# Reading an antibody interface with a DUF3768 protein

The target was a DUF3768 domain-containing protein from Alphaproteobacteria, and the sequence used may represent a single domain of it.

Target sequence: MSTLDTDRDALQEMQDEHTARIRELNDAFRTRTGLIAPWIALGELVITRGVAAHGNDFINRALEEVRAFSEFTESNDPWGEHDFGVFALDGVTLNWKVDCYDEERETASPDASDPAQTRRVLTVMLAEEY

Starting antibody Fv: VH: QVQLVQSGAEVKKPGASVKVSCKASGYTFLDYLINWMRQAPGQGLEWMGAIRVNRGRTTYADKFQGRVTFTLDTSISTAYMELSRLRSDDTAVYYCARADIHIPLLGIIFIWGQGTLVTVSS VL: DVVMTQSPLSLPVTLGQPASISCRSSQSVENSDGIILLHWYLQKPGQSPQLLIYEASNRASGVPDRFSGSGSGTDFTLKISRVEAEDVGVYYCMQQTYGTGTFGQGTKLEIK

A model of the two together, with the target as the first chain:
């Protein structure tokens, strides 16, 4: 095996580990339990106007679906970060996504694997709002 | 309206570097991938690589690994492609392009910039 | 790397007649979910490329019905049922199944 092949394998392993750490943080953020009002107040959860129009019971059930979401595939999760999903509720198609911002939420996080530098936001939206 | 506007044509000598800019407008820059392609005069399209804007994560075609660097200035919604150690066969039109859907999915390359001619001659 | 091979490379066609362009890949361009990540582009003279067909058979918005795509595995075809003057240009197939992109060599369609 050439030195170049060995270097390429080591770089791939580092990227895979970095991706796995981001995935773990995204999963933990998305699956946390508790009342949603504090998360909205902190800017950590966004419920779009279209979703909110369906009422509070719908919102709570949508969040249950988001927390339980596990059907990640090559097509819907090509980066392996578990940061997007599509689901249906009462015949309505919804998306959820986790965005990773810098501490001021002005631009992308410098390193989404580092919670100290990252502000995560979960957004739940209608598919047509995406 | 979604637009990608690229920097103007450049003339370079062999051994130099070139940096092409691609300014995005009409959409949220952080939410979409930027791809880079080139096309030598009279030749076909060649994919050079892509950058996931919200992570700065890059993928380069093997042919260009080690000579090309994709960077971003998200404050002005601009992507950059820098190609170093230029050779005469790097003479080409360089294109940036955006996918048709949001970043968490790969999307299909849909919206292209106008192209930037880079001429490498001694 | 996936190699994409187009034929013919030059395609002179009589106005109003059908045209057919072949694209073959060195390995399957279906991902593990069964999605065919094979697309067709047209580059008209002096223009940037434009998407015609995505995922082997779906027409992009605004693309006329006379364009159709088909195929599976490694063998794909773009057909134009009735060539019009505005169809002149170079047609490219492209795959992105493995996280990278590869274009075919291009097929130059021109009116006889």
């Amino acid at each position: 095996m050439s030195t170049l092949d060995t270097d390429r394998d080591a770089l791939q392993e580092m990227q895979d580990e970095h991706t796995a750490r981001i995935r773990e943080l995204n999963d933990a953020f998305r699956t946390r339990t508790g009342l949603i009002a504090p998360w909205i107040a902190l800017g950590e959860l966004v419920i779009t106007r279209g979703v909110a129009a369906h009422g509070n019971d719908f919102i709570n059930r949508a969040l249950e679906e988001v927390r339980a979401f596990s059907e990640f595939t090559e097509s819907n999760d090509p980066w392996g970060e578990h940061d997007f999903g599509v689901f249906a509720l009462d015949g309505v198609t919804l998306n959820w996504k986790v965005d990773c911002y810098d501490e001021e939420r002005e631009t992308a996080s410098p390193d989404a694997s580092d919670p100290a530098q990252t502000r995560r936001v979960l957004t739940v939206m209608l598919a047509e709002e995406y | 309206q979604v637009q990608l506007v690229q920097s103007g044509a450049e003339v370079k000598k062999p051994g130099a570097s070139v940096k092409v800019s691609c300014k995005a407008s009409g959409y949220t820059f952080l939410d979409y991938l930027i791809n880079w392609m080139r096309q030598a005069p009279g030749q076909g399209l060649e994919w050079m690589g892509a950058i996931r804007v919200n992570r700065g994560r890059t993928t380069y075609a093997d042919k260009f690994q080690g000579r090309v660097t994709f960077t971003l200035d998200t404050s002005i919604s601009t992507a950059y492609m820098e190609l170093s150690r230029l050779r005469s066969d790097d003479t080409a039109v360089y294109y940036c392009a955006r996918a048709d859907i949001h970043i968490p999915l790969l999307g299909i390359i849909f919206i292209w910039g106008q192209g930037t001619l880079v001429t490498v001659s001694s | 790397d996936v190699v994409m091979t187009q034929s013919p490379l030059s395609l002179p066609v009589t106005l109003g007649q059908p045209a057919s362009i072949s694209c073959r890949s060195s390995q399957s361009v279906e991902n593990s979910d069964g999605i065919i990540l094979l697309h067709w582009y047209l580059q008209k003279p002096g223009q940037s490329p434009q998407l015609l067909i995505y995922e082997a058979s779906n027409r992009a918005s605004g693309v006329p019905d006379r364009f159709s795509g088909s195929g599976s595995g490694t063998d794909f075809t773009l057909k134009i049922s009735r060539v019009e003057a505005e169809d002149v240009g170079v047609y490219y197939c492209m795959q992105q199944t493995y996280g990278t992109g590869t274009f075919g060599q291009g097929t130059k369609l021109e009116i006889k």

The site included a target loop carrying polar T73, S75 and N76, the rings of P78 and W79, and acidic E74, E81 and D83. Around it lay a helix bearing Q15, H18 and T19, strands bearing F84, K97 and D99, and another loop with T107, A108 and A112.

Residues are numbered sequentially along each chain, without an antibody numbering scheme. Every structure and effect described here came from computational prediction, and none was measured. Each mutant was made from, and compared with, the incumbent, the best design up to that point.

## 1. Light N31M

Light N31, in CDR-L1, lay against target E74 and hydrogen-bonded to target S75. With methionine there, predicted affinity was about the same, and the starting design remained the incumbent. Methionine kept the E74 contact but lost the hydrogen bond, while light I35 settled against S75, perhaps compensating.

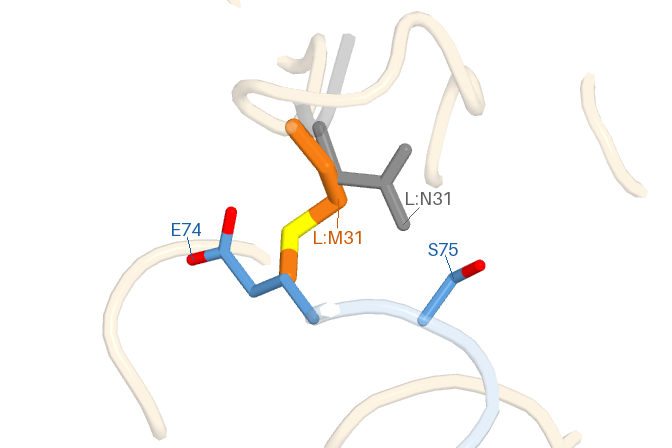
Light N31M beside target E74 and S75, with the old side chain in gray, the new one in orange and target residues in blue. These views use one predicted model apiece and draw its polar contacts as dashes; a bond that most other predictions lack is treated as absent in the text.

## 2. Light Y98K

Light Y98, in CDR-L3, had no consistent contact with the target. The lysine mutant came out ahead in the prediction and became the incumbent. Lysine made no lasting contact either, so the contacts did not explain the gain.

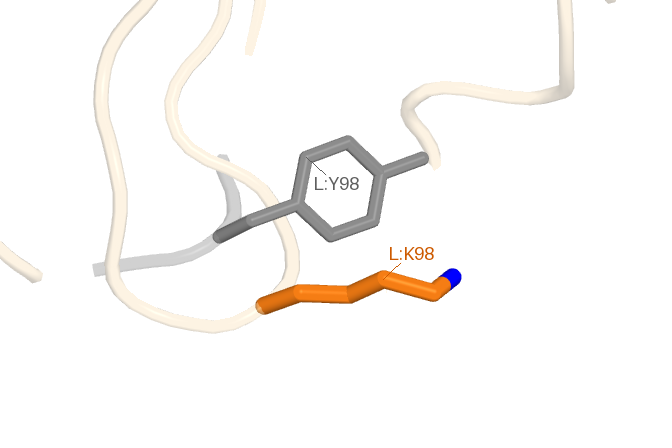
Light Y98K, with no target residue near enough to be drawn.

## 3. Heavy N54W

Heavy N54, in CDR-H2, only grazed target A108. Tryptophan was predicted to impair binding and was not kept. Its ring lay against target Y101, T107 and A108, but the antibody shifted and heavy L30 lost its hold on T107 and A108. The bulky ring probably made its contacts at a neighbor's expense.

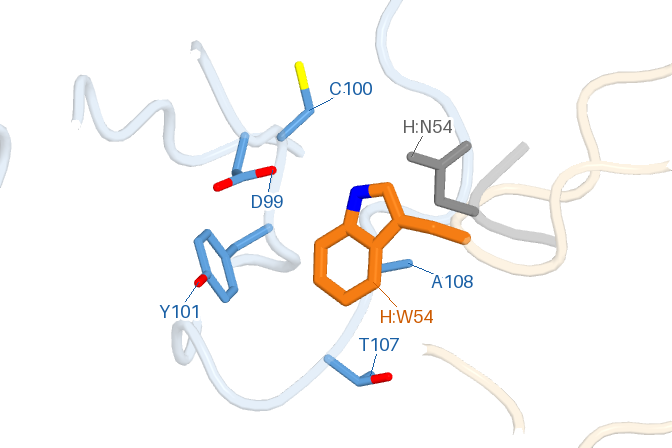
Heavy N54W with target Y101, T107 and A108.

## 4. Heavy D31G

Heavy D31, in CDR-H1, sat close to another negative charge, target D99. Predicted affinity fell sharply with glycine, and the incumbent stood. Glycine made no regular contact with the target. Removing a repulsion could not explain the loss, but glycine's flexibility may have unsettled this part of the loop.

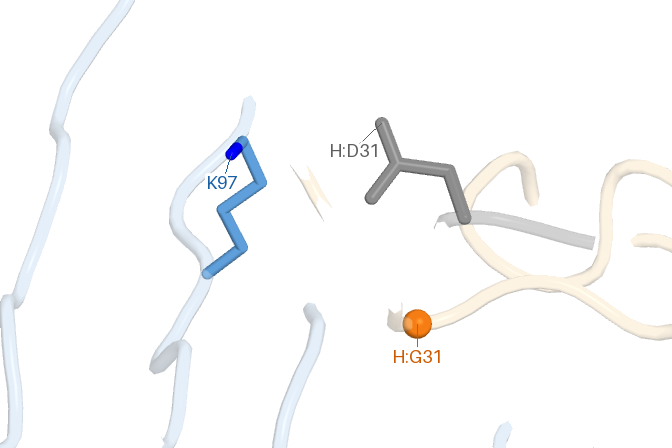
Heavy D31G near target K97.

## 5. Heavy R52V

Heavy R52, in CDR-H2, rested against target W79 and formed salt bridges with target E81 and D83. The valine mutant came out far behind in the prediction and was dropped. It could not be placed on the target with confidence, so its contacts were unknown. A short, neutral side chain presumably could not replace arginine's reach and charge.

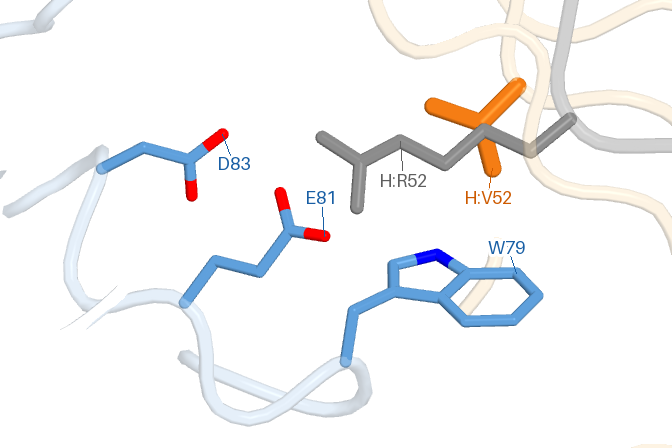
Heavy R52V with target W79, E81 and D83.

## 6. Heavy I103G

Heavy I103, in CDR-H3, leaned on target N76. With glycine, predicted affinity rose sharply, and the change joined light Y98K in the incumbent.

Glycine itself only brushed target F84, but heavy I101 now met target W79 and heavy L106 reached N76. Heavy R52 and R57 lost contact with W79, as did light D33 its packing against target T73. Removing a branched side chain may have let CDR-H3 seat its other hydrophobic residues better.

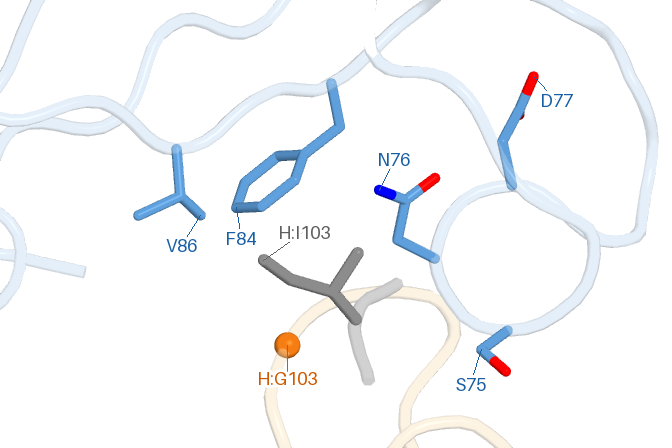
Heavy I103G among target S75, N76, D77, F84 and V86.

## 7. Light I35N

Light I35, in CDR-L1, made only glancing contact with target S75. The asparagine mutant finished about level in the prediction and was not adopted. It formed a hydrogen bond to S75, which may have done little more than replace bonds both groups could make with water.

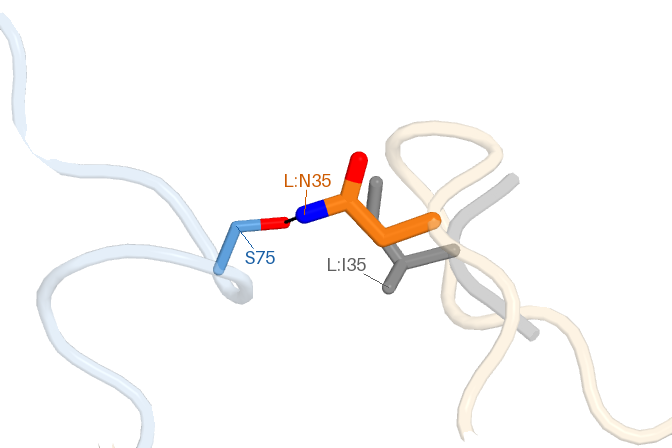
Light I35N beside target S75.

## 8. Heavy R55Q

Heavy R55, in CDR-H2, formed a salt bridge with target E81 and touched target C100 and A112. Glutamine was predicted to impair binding severely, so arginine stayed.

The glutamine contacted target H18, I22, D111 and A112, hydrogen-bonding to the A112 backbone. However, the salt bridge was gone, heavy D31 came near the like charges of target E81 and D83, and heavy framework residue T74 lost its hydrogen bond to target T107. Neutral contacts were apparently a poor exchange for positive charge at this acidic patch.

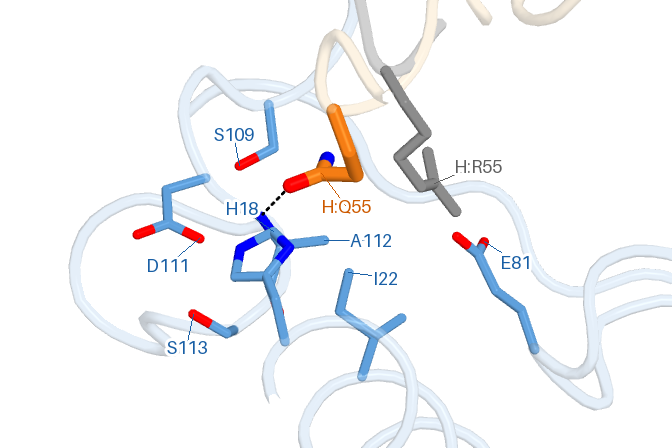
Heavy R55Q with target H18, I22, E81, D111 and A112.

## 9. Heavy R52S

In this incumbent, heavy R52 paired with target E81 and D83. Serine brought a steep fall in predicted affinity and was discarded. No reliable arrangement of the complex emerged. The likely reason was that a small hydroxyl side chain, though polar, could not stand in for a long, charged one.

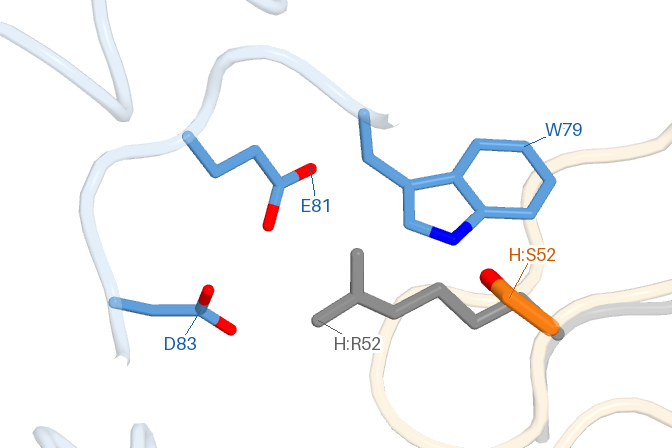
Heavy R52S with target W79, E81 and D83.

## 10. Heavy R57K

Heavy R57, in CDR-H2, hydrogen-bonded to target T19. Lysine left predicted binding essentially unchanged, and the incumbent held. It hydrogen-bonded to target H18 and T19 and formed a salt bridge with target E81, while target W79 regained heavy R52 and lost heavy L106. Either long, positive side chain seemed to serve.

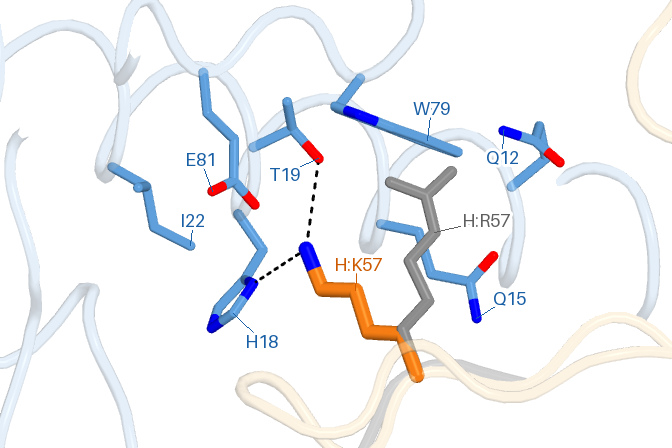
Heavy R57K near target H18, T19, W79 and E81.

## 11. Heavy R52Y

This change put an aromatic ring where heavy R52 had bridged to target E81 and D83. The mutant landed far behind the incumbent in the prediction and was set aside. Tyrosine lay against target W79, but the salt bridges vanished, as did the contacts of heavy R55 with target A112 and heavy L106 with W79. Size without charge appeared insufficient.

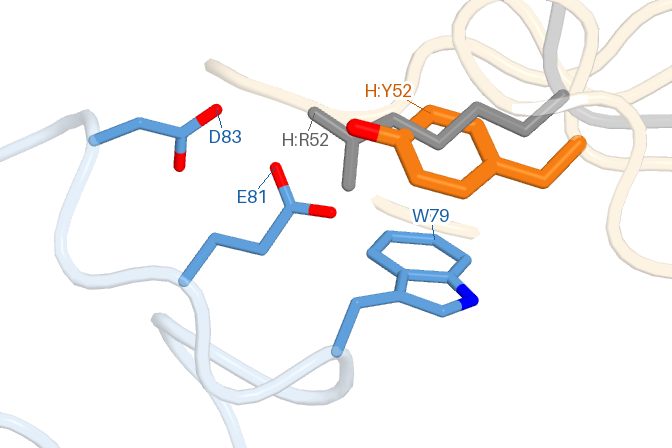
Heavy R52Y with target W79, E81 and D83.

## 12. Heavy D31Q

Heavy D31 still sat near the like charge of target D99. With glutamine, predicted affinity hardly moved, so aspartate remained. Glutamine hydrogen-bonded to D99, but heavy R52 gave up its salt bridge to target D83 while regaining target W79. Read alongside heavy D31G, this suggested that having a side chain here mattered more than its charge.

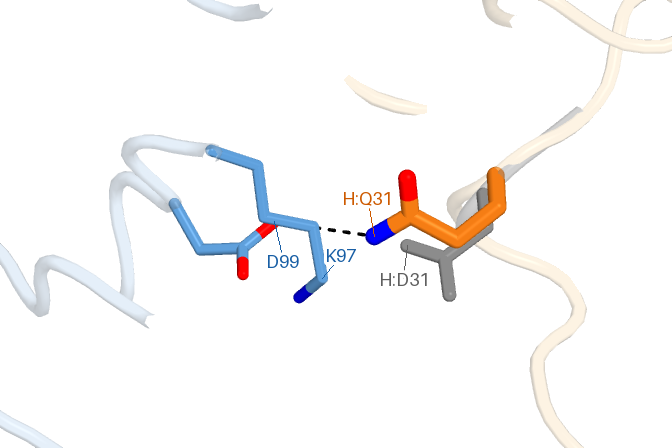
Heavy D31Q beside target K97 and D99.

## 13. Heavy T28G

Heavy T28, in CDR-H1, made no persistent contact with the target. Glycine was predicted to improve binding, and this mutant became the incumbent.

The position still had no partner, but heavy R52 gained contact with target W79 and heavy H102 with target Y130. Meanwhile, heavy R52 lost its salt bridge to target D83, and heavy R57 its hydrogen bond to target T19. An indirect effect on loop shape was plausible, although these exchanges gave no clear explanation.

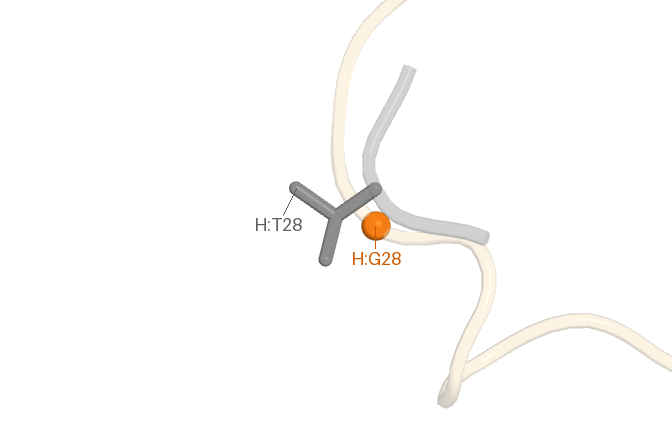
Heavy T28G, with no target residue near enough to be drawn.

## 14. Heavy L106S

Heavy L106, in CDR-H3, nestled against target N76, P78 and W79. Predicted affinity fell a long way with serine, and leucine was retained. Serine merely skimmed P78 and the antibody shifted, separating heavy L30 from target T107 and A108 and breaking a salt bridge between heavy D31 and target K97. Leucine's nonpolar bulk against the proline and tryptophan rings probably helped orient the antibody.

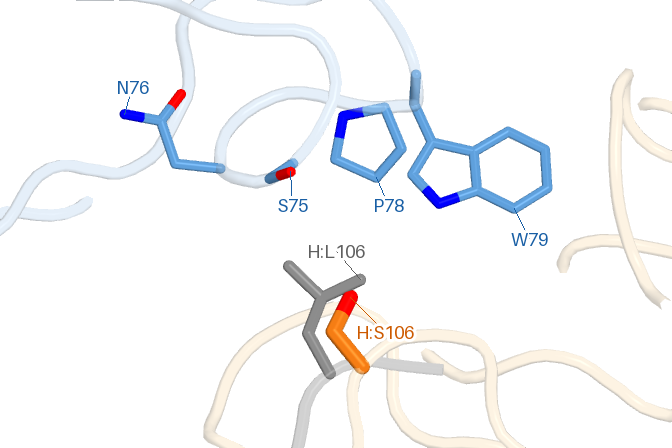
Heavy L106S with target S75, N76, P78 and W79.

## 15. Heavy R52V

Valine was now tried in an incumbent carrying heavy G28 and G103, where heavy R52 touched target W79 and paired with target E81. The change was predicted to impair binding greatly and was not carried forward. Valine kept contact with W79 but offered E81 no salt bridge, and heavy L30 and R57 came away from target T107 and Q15, respectively. Lost charge was again the likeliest cause.

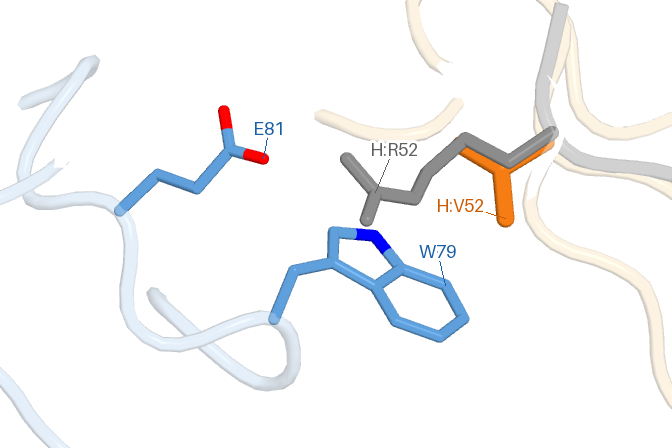
Heavy R52V beside target W79 and E81.

## The final design

The best design combined light Y98K, heavy I103G and heavy T28G. It came out far ahead of the start in the prediction, and its interface was modelled with confidence.

Final sequences: VH: QVQLVQSGAEVKKPGASVKVSCKASGYGFLDYLINWMRQAPGQGLEWMGAIRVNRGRTTYADKFQGRVTFTLDTSISTAYMELSRLRSDDTAVYYCARADIHGPLLGIIFIWGQGTLVTVSS VL: DVVMTQSPLSLPVTLGQPASISCRSSQSVENSDGIILLHWYLQKPGQSPQLLIYEASNRASGVPDRFSGSGSGTDFTLKISRVEAEDVGVYYCMQQTKGTGTFGQGTKLEIK

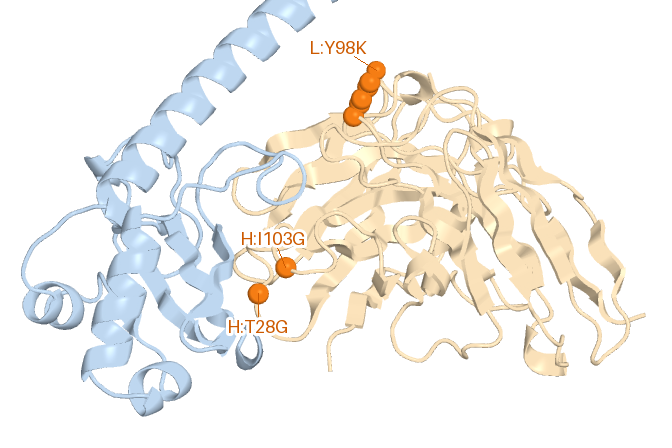
The whole final complex, with the target in pale blue, the antibody in pale orange and side chains that differ from the start as orange spheres.

## What this target wants from a binder

The predictions favored long, positive side chains at heavy 52 and 55, facing the acidic patch around target E81. Every neutral replacement tried for these arginines did far worse, even when it made other contacts. At heavy 57, arginine and lysine were about equal.

They also favored nonpolar bulk against target P78 and W79, notably leucine at heavy 106. In the final model, heavy L33 and I101 also met W79, heavy H102 met target F84 and Y130, and heavy L30 met target Y101, T107 and A108, though none of these was varied. Light N31, S32 and D33 supplied hydrogen bonds along target T73 to S75, with the bond from light N31 appearing dispensable.

The favored changes themselves had little or no contact with the target: glycine at heavy 103 and 28, and lysine at light 98. Glycine was strongly disfavored at heavy 31, however, where aspartate or glutamine served. The predictions likewise argued against tryptophan at heavy 54 and serine at heavy 106, and gave no reason to expect that an added hydrogen bond alone would improve binding.